Student: The target is a T9SS type A sorting domain-containing protein from Prevotellaceae: MTTIASDNFSRYQVSPNPTRDGYVNVRVELTELDALVLRLYAPNGALLQTEQHDADNYHATRLYLPVAGTYVLEMLSRGTKRSVKLIRR

The starting antibody Fv, numbered sequentially along each chain, is: VH: QVQLKESGPGLVAPSQSLSITCTVSGFSLTDYSVNWVRQPPGKGLEWLGMIDSDGATYYNSALKSRLSISKDNSKSQVFLKMNSLHTDDTARYYCARERNTILDYWGQGTTLTVSS VL: DIQMTQSPASLSASVGETVTITCRASGNVGNLLAWYQQKQGKSPQLLVYYVNKLADGVPSRFSGSGSGTQYSLKINSLQPEDFGSYYCQHSRTFPLTFGGGTKLEIK

Folding the sequences together gives this model.
């Protein structure tokens, strides 16, 4: 799903979504250079992983979803937070 | 049998554009990502970019202003386009299938020579 | 971007020796580290994935290890068919960079 954010998030995309092998590529474009924090929550709500990425206006990384289900990815930059569902089949 | 085969123009003049086609068989482009990698003569491997099963693209940072990757799922083809060619773009160009973050099948590669 | 510094750039060794090739990542790549073998005139082939898992058909004399930012490929009891070039690659963040390669020559 691709969404255009209004604050520091100009655009973000997660793909493939759904994922079959558990890997999802995450691309985040920011209007200003800033660090990016990613938080991945399991289907049961537990925080699985936090990643911090050095300041940039373009961030692209991979996340792993270990079991089938619906996950929540939170993306944080400059106090602005966005969330997206990630699905592993 | 998973197979990938690259085809391209062979020889191109500087400042022109490159278009290389990767034709795949034995798997669906809706299920797997495809990566492009090049290797200049006598040198190492350089990752160029990839297109995932959903069609999202990712590029080498130094080259992204000149690169475009696209695909046609129904024809089992992935396309690499590169503009404003330099002699430094002379290399063997490979496409490779990505599975579980790794490049498990590679094409034989096609050579591009950029020369006046 | 994460850079992969691979060493040595070239290596000569005799049949039966044990050799080690190293890759250092400029950032944490976790388990998303693979090794590729390229014999002269051929396409690269997957050798090791997820740091330490052997691809199908790869002899057990090959082994991978490492974590975080330091990774190694070890070849025990070197054989003549092991001649060629070896590349590490991370797949943690984009771009998916390769190491500079190691050319292995058999004495």
């Amino acid at each position: 799903m691709t969404t255009i954010a209004s604050d520091n998030f100009s655009r973000y995309q997660v793909s493939p979504n759904p994922t079959r092998d558990g890997y999802v590529n995450v691309r985040v474009e920011l209007t200003e250079l800033d660090a990016l924090v990613l938080r991945l929550y399991a289907p049961n709500g537990a925080l699985l992983q936090t990643e911090q990425h050095d300041a940039d206006n373009y961030h692209a990384t991979r996340l792993y979803l270990p079991v089938a289900g619906t996950y929540v990815l939170e993306m944080l930059s400059r106090g602005t937070k966005r969330s997206v569902k990630l699905i592993r089949r | 049998q998973v197979q990938l085969k690259e085809s391209g123009p062979g020889l191109v003049a500087p400042s022109q554009s490159l278009s290389i086609t990767c034709t795949v068989s034995g798997f669906s482009l809706t299920d797997y990502s495809v990566n492009w990698v090049r290797q200049p003569p006598g040198k190492g491997l350089e990752w160029l970019g990839m297109i995932d099963s959903d069609g999202a693209t990712y590029y080498n940072s130094a080259l992204k202003s000149r690169l475009s990757i696209s695909k046609d799922n129904s024809k089992s083809q992935v396309f690499l386009k590169m503009n404003s060619l330099h002699t430094d773009d002379t290399a063997r160009y490979y496409c490779a299938r990505e599975r579980n973050t790794i490049l498990d099948y590679w094409g034989q590669g096609t050579t591009l020579t950029v020369s006046s | 971007d994460i850079q992969m510094t691979q060493s040595p750039a070239s290596l000569s060794a005799s049949v039966g020796e044990t050799v080690t090739i190293t890759c250092r990542a400029s950032g944490n790549v976790g388990n998303l580290l693979a090794w590729y073998q390229q014999k002269q005139g051929k396409s690269p082939q997957l050798l090791v994935y997820y740091v330490n898992k052997l691809a199908d058909g790869v002899p057990s004399r090959f082994s991978g290890s490492g974590s975080g930012t330091q990774y190694s490929l070890k070849i025990n009891s070197l054989q003549p068919e092991d001649f060629g070039s070896y590349y590490c690659q991370h797949s943690r963040t984009f771009p998916l960079t390769f190491g500079g390669g190691t050319k292995l020559e058999i004495k």

Tutor: All structures and binding effects here are computed, not measured.

Student: The first mutant is heavy-chain A56V, in CDR-H2, where the alanine only grazes target Gln13 and Ser15. Is it predicted to bind more strongly than the start?

Tutor: Yes, stronger in the prediction, so it becomes the incumbent. Valine rests against both target residues, its extra methyl groups probably filling space that alanine leaves open.

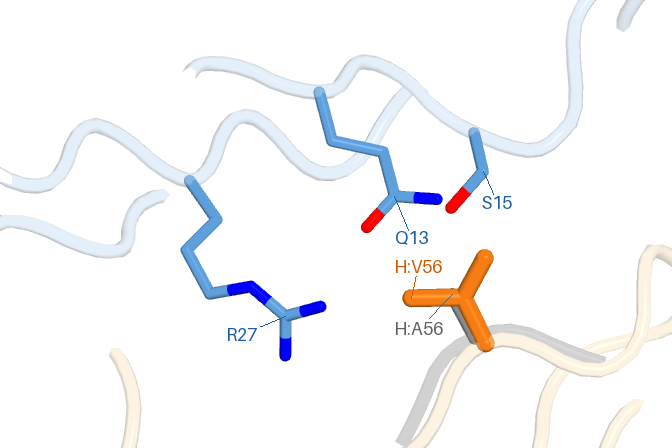
Heavy-chain A56V beside target Gln13, Ser15 and Arg27, with the old side chain gray, the new one orange and target residues blue. In every panel, a dashed line is a polar contact in that particular model; the discussion ignores those that don't recur across predictions.

Student: Nearby, heavy-chain Tyr58 lies against target Asn25, Arg27 and Ala60. Is binding preserved with Y58F?

Tutor: No, predicted binding is reduced, and the incumbent stays. Phenylalanine lacks the hydroxyl but keeps those neighbors, and heavy-chain Asp52 even gains a hydrogen bond to target Asn25. The contacts don't explain the loss.

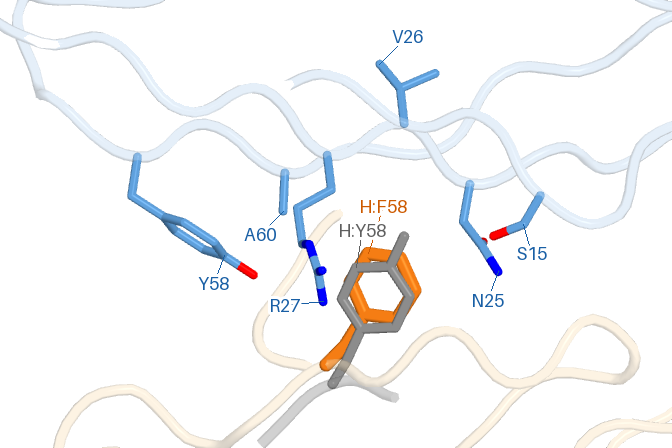
Heavy-chain Y58F beside target Asn25, Arg27 and Ala60.

Student: Heavy-chain D52L/Y58F pairs that edit with replacing Asp52, which hydrogen-bonds to target Ser15. How does it look for binding?

Tutor: Poor; predicted binding deteriorates sharply, and the mutant is dropped. No reliable bound arrangement emerges. Leucine cannot make aspartate's hydrogen bond, which may be why the pair fares worse than Y58F alone.

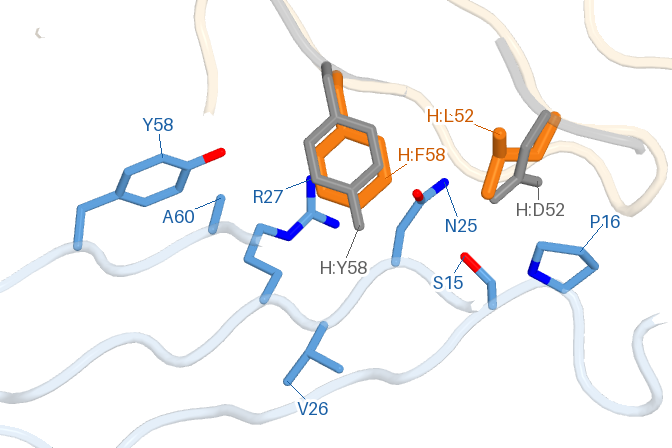
Heavy-chain D52L/Y58F laid onto the earlier design's pose, near target Ser15, Pro16, Asn25 and Arg27.

Student: Heavy-chain Y58F/N100G also alters CDR-H3, where the Asn100 backbone hydrogen-bonds to target Asp21. Is this a stronger predicted binder than the incumbent?

Tutor: Yes, it is computed to be stronger, and both edits carry forward. Glycine keeps the backbone bond, and phenylalanine keeps its three neighbors. Since Y58F alone hurts, the gain points to N100G. Perhaps a smaller residue lets this loop settle more easily against the target.

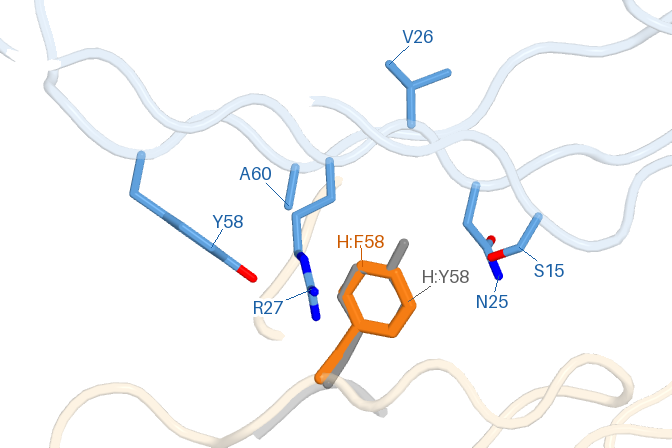
The heavy-chain Y58F edit with target Asn25, Arg27 and Ala60.

Student: Heavy-chain Asp31, in CDR-H1, now only brushes target Arg20, while heavy-chain Glu98, in CDR-H3, forms a salt bridge with target Arg62. Does binding survive D31K/E98G?

Tutor: No, it is predicted to fall steeply, so the incumbent stands. The complex cannot be placed with confidence. Glycine removes the salt bridge, and lysine would bring positive charge toward an arginine; either or both could be responsible.

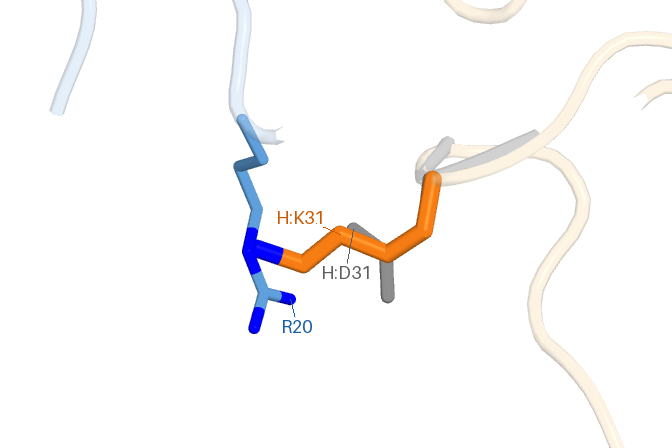
Heavy-chain D31K laid onto the earlier design's pose, near target Arg20.

Student: How does heavy-chain D31E with light-chain T93V look? The aspartate has that glancing contact, and the threonine, in CDR-L3, leans on target Thr61.

Tutor: Unremarkable, with predicted binding about unchanged, and neither edit is kept. Glutamate finds no steady partner. Valine, similar in shape to threonine, still meets target Thr61, suggesting that this contact needs no hydroxyl from the binder.

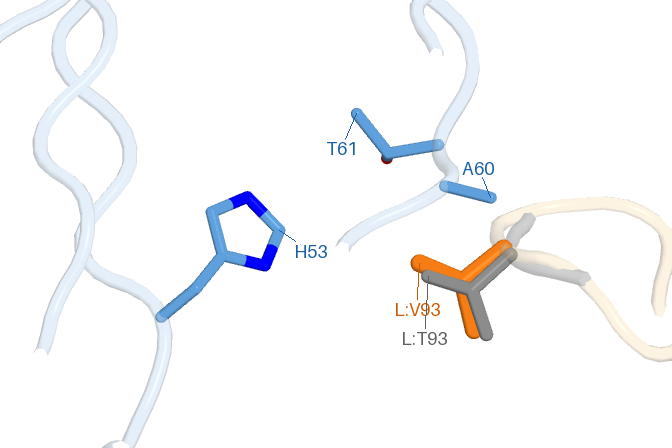
Light-chain T93V beside target His53, Ala60 and Thr61.

Student: Heavy-chain Thr101, in CDR-H3, sits against target Tyr23 and Arg62. Is T101Y expected to bind more strongly than the incumbent?

Tutor: No, it is predicted to be far weaker and is set aside. Tyrosine additionally reaches target Asp21, and new polar contacts appear elsewhere. But heavy-chain Asp52 loses its bond to target Asn25, and heavy-chain Asp54 loses its packing against target Ser15 and Pro16. The bulky ring probably shifts how the antibody sits.

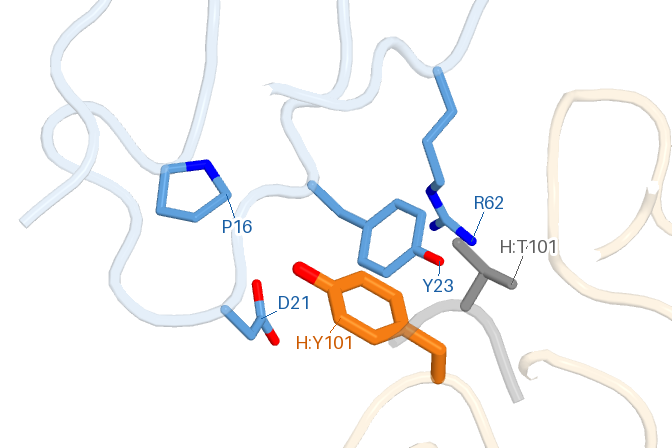
Heavy-chain T101Y beside target Asp21, Tyr23 and Arg62.

Student: In CDR-L3, light-chain Phe94 contacts target Asn25, Ala60, Thr61 and Arg62, bonding backbone to backbone with that alanine. Light-chain Leu96 just reaches the same arginine. Is binding preserved with F94Y/L96K?

Tutor: No, it is greatly reduced in the prediction, and the incumbent remains. Tyrosine hydrogen-bonds to target Arg62 but loses target Ala60 and Thr61, backbone bond included, and some CDR-H2 contacts go too. Lysine puts a like charge beside that arginine. Repulsion and lost backbone pairing are both plausible causes.

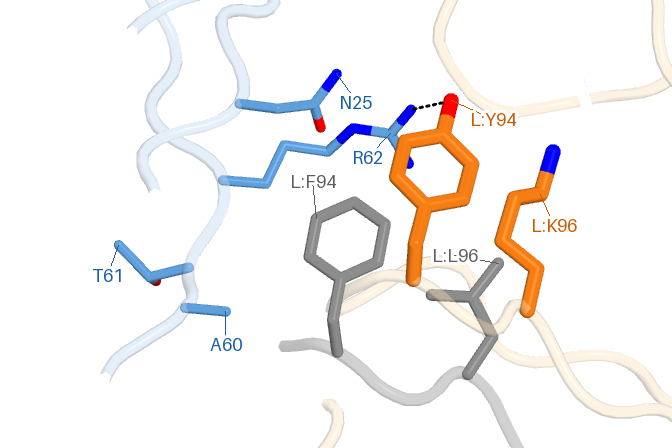
Light-chain F94Y/L96K beside target Asn25, Ala60, Thr61 and Arg62.

Student: How does light-chain L96W look alone, replacing that leucine at the edge of target Arg62?

Tutor: Poor; computed binding deteriorates badly, so leucine stays. There is no trustworthy pose to inspect, but tryptophan may be too large for the space beside the arginine.

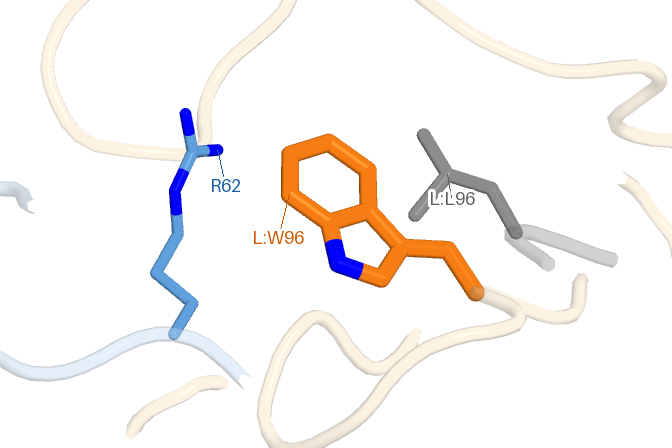
Light-chain L96W near target Arg62.

Student: Next is heavy-chain G100A with light-chain N52S/R92K. The glycine's backbone bonds to target Asp21, and the asparagine, in CDR-L2, has no stable contact. The arginine, in CDR-L3, salt-bridges target Glu51 and hydrogen-bonds to target Thr61 and Arg62. Is this mutant predicted to beat the incumbent?

Tutor: Yes, modelled binding is stronger, and all three edits carry forward. Alanine keeps the backbone bond and adds packing against target Asp21 and Tyr23. Lysine retains the salt bridge and backbone bonds, while serine has no steady partner. One bond to target Thr61 and a few CDR-H2 contacts disappear. The new methyl may help, but no edit can be credited separately.

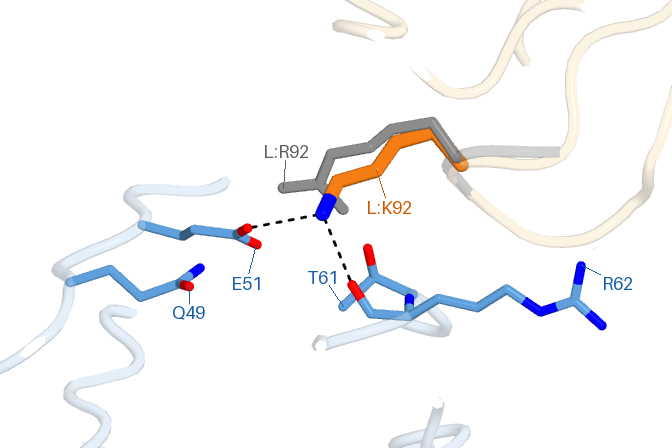
Light-chain R92K beside target Glu51, Thr61 and Arg62.

Student: In this incumbent, heavy-chain Asp31 salt-bridges target Arg20, and heavy-chain Arg99 skims target Asp21. Is binding preserved with D31W/R99Y?

Tutor: Yes, essentially preserved in the prediction, though the mutant isn't adopted. Tryptophan lies against target Arg20 and tyrosine against target Asp21. Aromatic packing may offset the lost salt bridge.

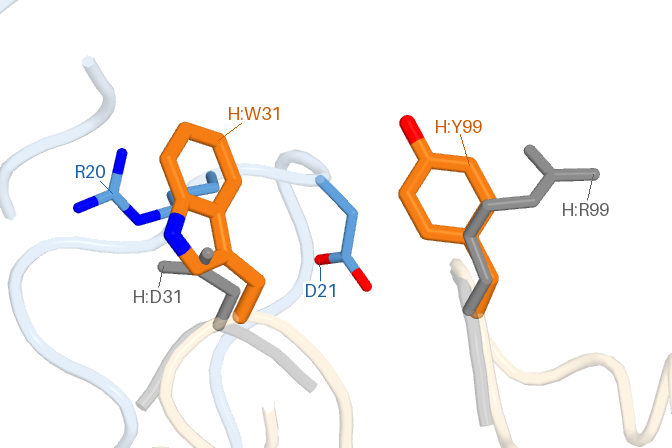
Heavy-chain D31W/R99Y beside target Arg20 and Asp21.

Student: How about heavy-chain V56G/F58E with light-chain K92Q? The valine covers target Gln13 and Ser15, the phenylalanine meets target Asn25 and Arg27, and the lysine pairs with target Glu51.

Tutor: Poor; predicted binding declines, and the incumbent holds. Glutamate gains a salt bridge to target Arg27 and a hydrogen bond to the target's own Tyr58. However, glycine gives up most of valine's contact, and glutamine keeps the backbone bonds without the charge pair. Together the losses seem to outweigh the gains.

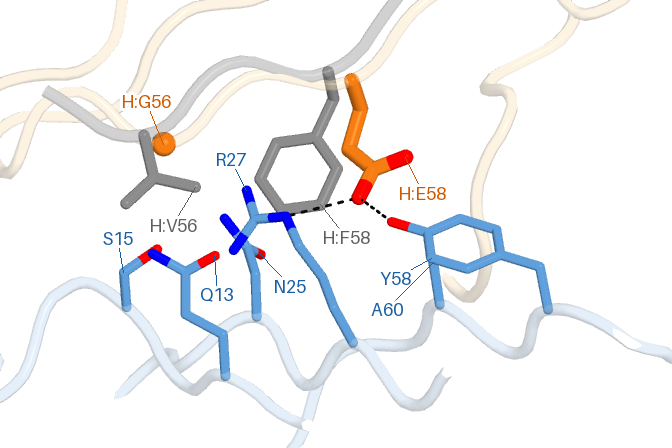
Heavy-chain V56G/F58E beside target Gln13, Ser15, Arg27 and Tyr58.

Student: Heavy-chain Asp52 bonds to target Ser15 and touches target Pro16, while heavy-chain Thr101 still meets target Tyr23 and Arg62. Is D52Q/T101W a stronger predicted binder?

Tutor: No, it is computed to be much weaker and is discarded. Glutamine bonds to target Ser15 and Asn25, and tryptophan extends to target Leu63 and Tyr64. Yet heavy-chain Ala100 loses target Asp21, and heavy-chain Asp54 loses its bond to the target Asn17 backbone. As with T101Y, bulk may displace the loops, though glutamine could contribute.

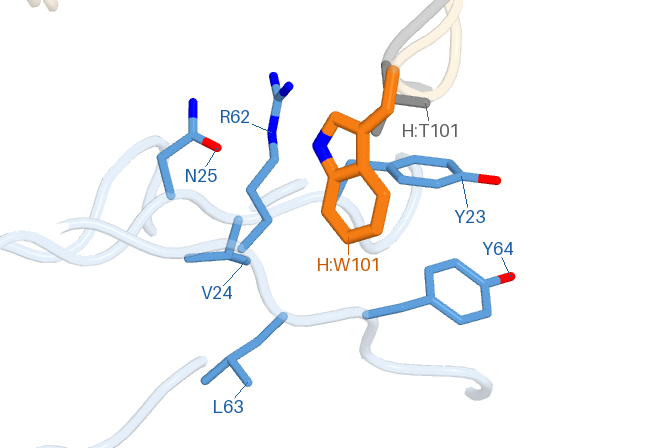
Heavy-chain T101W beside target Tyr23, Arg62, Leu63 and Tyr64.

Student: Heavy-chain Thr57, in CDR-H2, hydrogen-bonds through its backbone to target Arg27. Does T57V preserve binding?

Tutor: Yes, predicted binding is essentially the same, and the incumbent keeps its place. Valine makes the same bond, presumably because it doesn't involve the side chain.

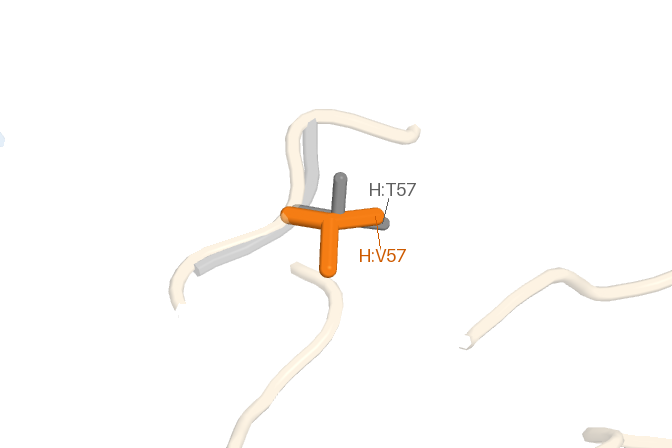
Heavy-chain T57V, with no target residue close enough to be drawn.

Student: Light-chain Phe94 now touches target Asn25, Ala60 and Arg62, with its backbone bond intact. How does F94L look?

Tutor: Unremarkable, with little change in computed binding, so phenylalanine stays. Leucine loses target Arg62 but keeps the other two contacts and the backbone bond, suggesting that an aromatic ring is optional here.

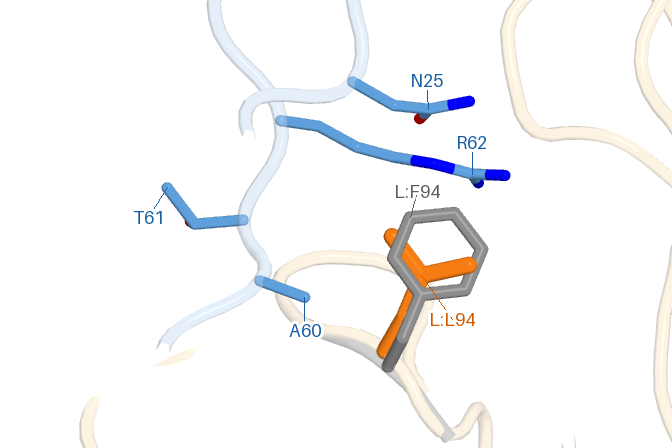
Light-chain F94L beside target Asn25, Ala60, Thr61 and Arg62.

Student: Which design is best overall?

Tutor: The one with heavy-chain A56V/Y58F/N100A and light-chain N52S/R92K. It is predicted to bind far better than the start, with a confidently modelled interface: VH: QVQLKESGPGLVAPSQSLSITCTVSGFSLTDYSVNWVRQPPGKGLEWLGMIDSDGVTFYNSALKSRLSISKDNSKSQVFLKMNSLHTDDTARYYCARERATILDYWGQGTTLTVSS VL: DIQMTQSPASLSASVGETVTITCRASGNVGNLLAWYQQKQGKSPQLLVYYVSKLADGVPSRFSGSGSGTQYSLKINSLQPEDFGSYYCQHSKTFPLTFGGGTKLEIK

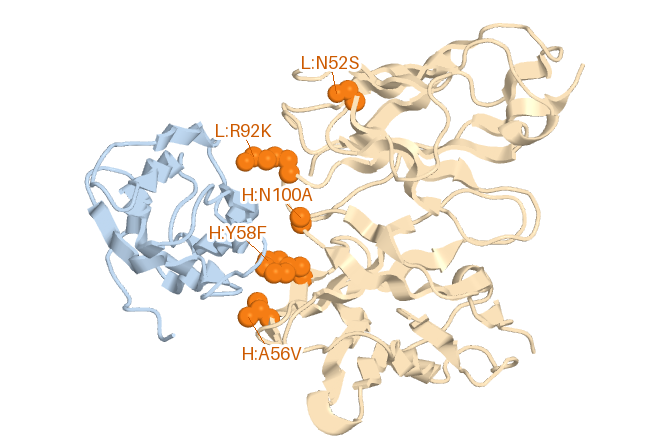
The whole final complex, with the target pale blue, the binder pale orange and side chains that differ from the start as orange spheres.

Student: What does this target want from a binder?

Tutor: Around target Asp21, Tyr23 and Arg62, the predictions favor a compact CDR-H3: heavy-chain Glu98 for the salt bridge, alanine or glycine at 100, and threonine at 101. Along target Gln13 to Asn17, they favor hydrogen bonds from heavy-chain Asp52 and Asp54, with valine at 56 for packing. The best design also keeps an aromatic at heavy-chain 58, although phenylalanine alone is no improvement.

In CDR-L3, they favor backbone pairing with the target strand from Ala60 to Arg62, a positive residue at light-chain 92 facing target Glu51, and phenylalanine or leucine at light-chain 94.

They disfavor large rings at heavy-chain 101 or light-chain 96 and leucine at heavy-chain 52. Combined edits also caution against adding positive charge or removing the acid near target Arg62. Extra contacts tend not to pay when they displace existing ones.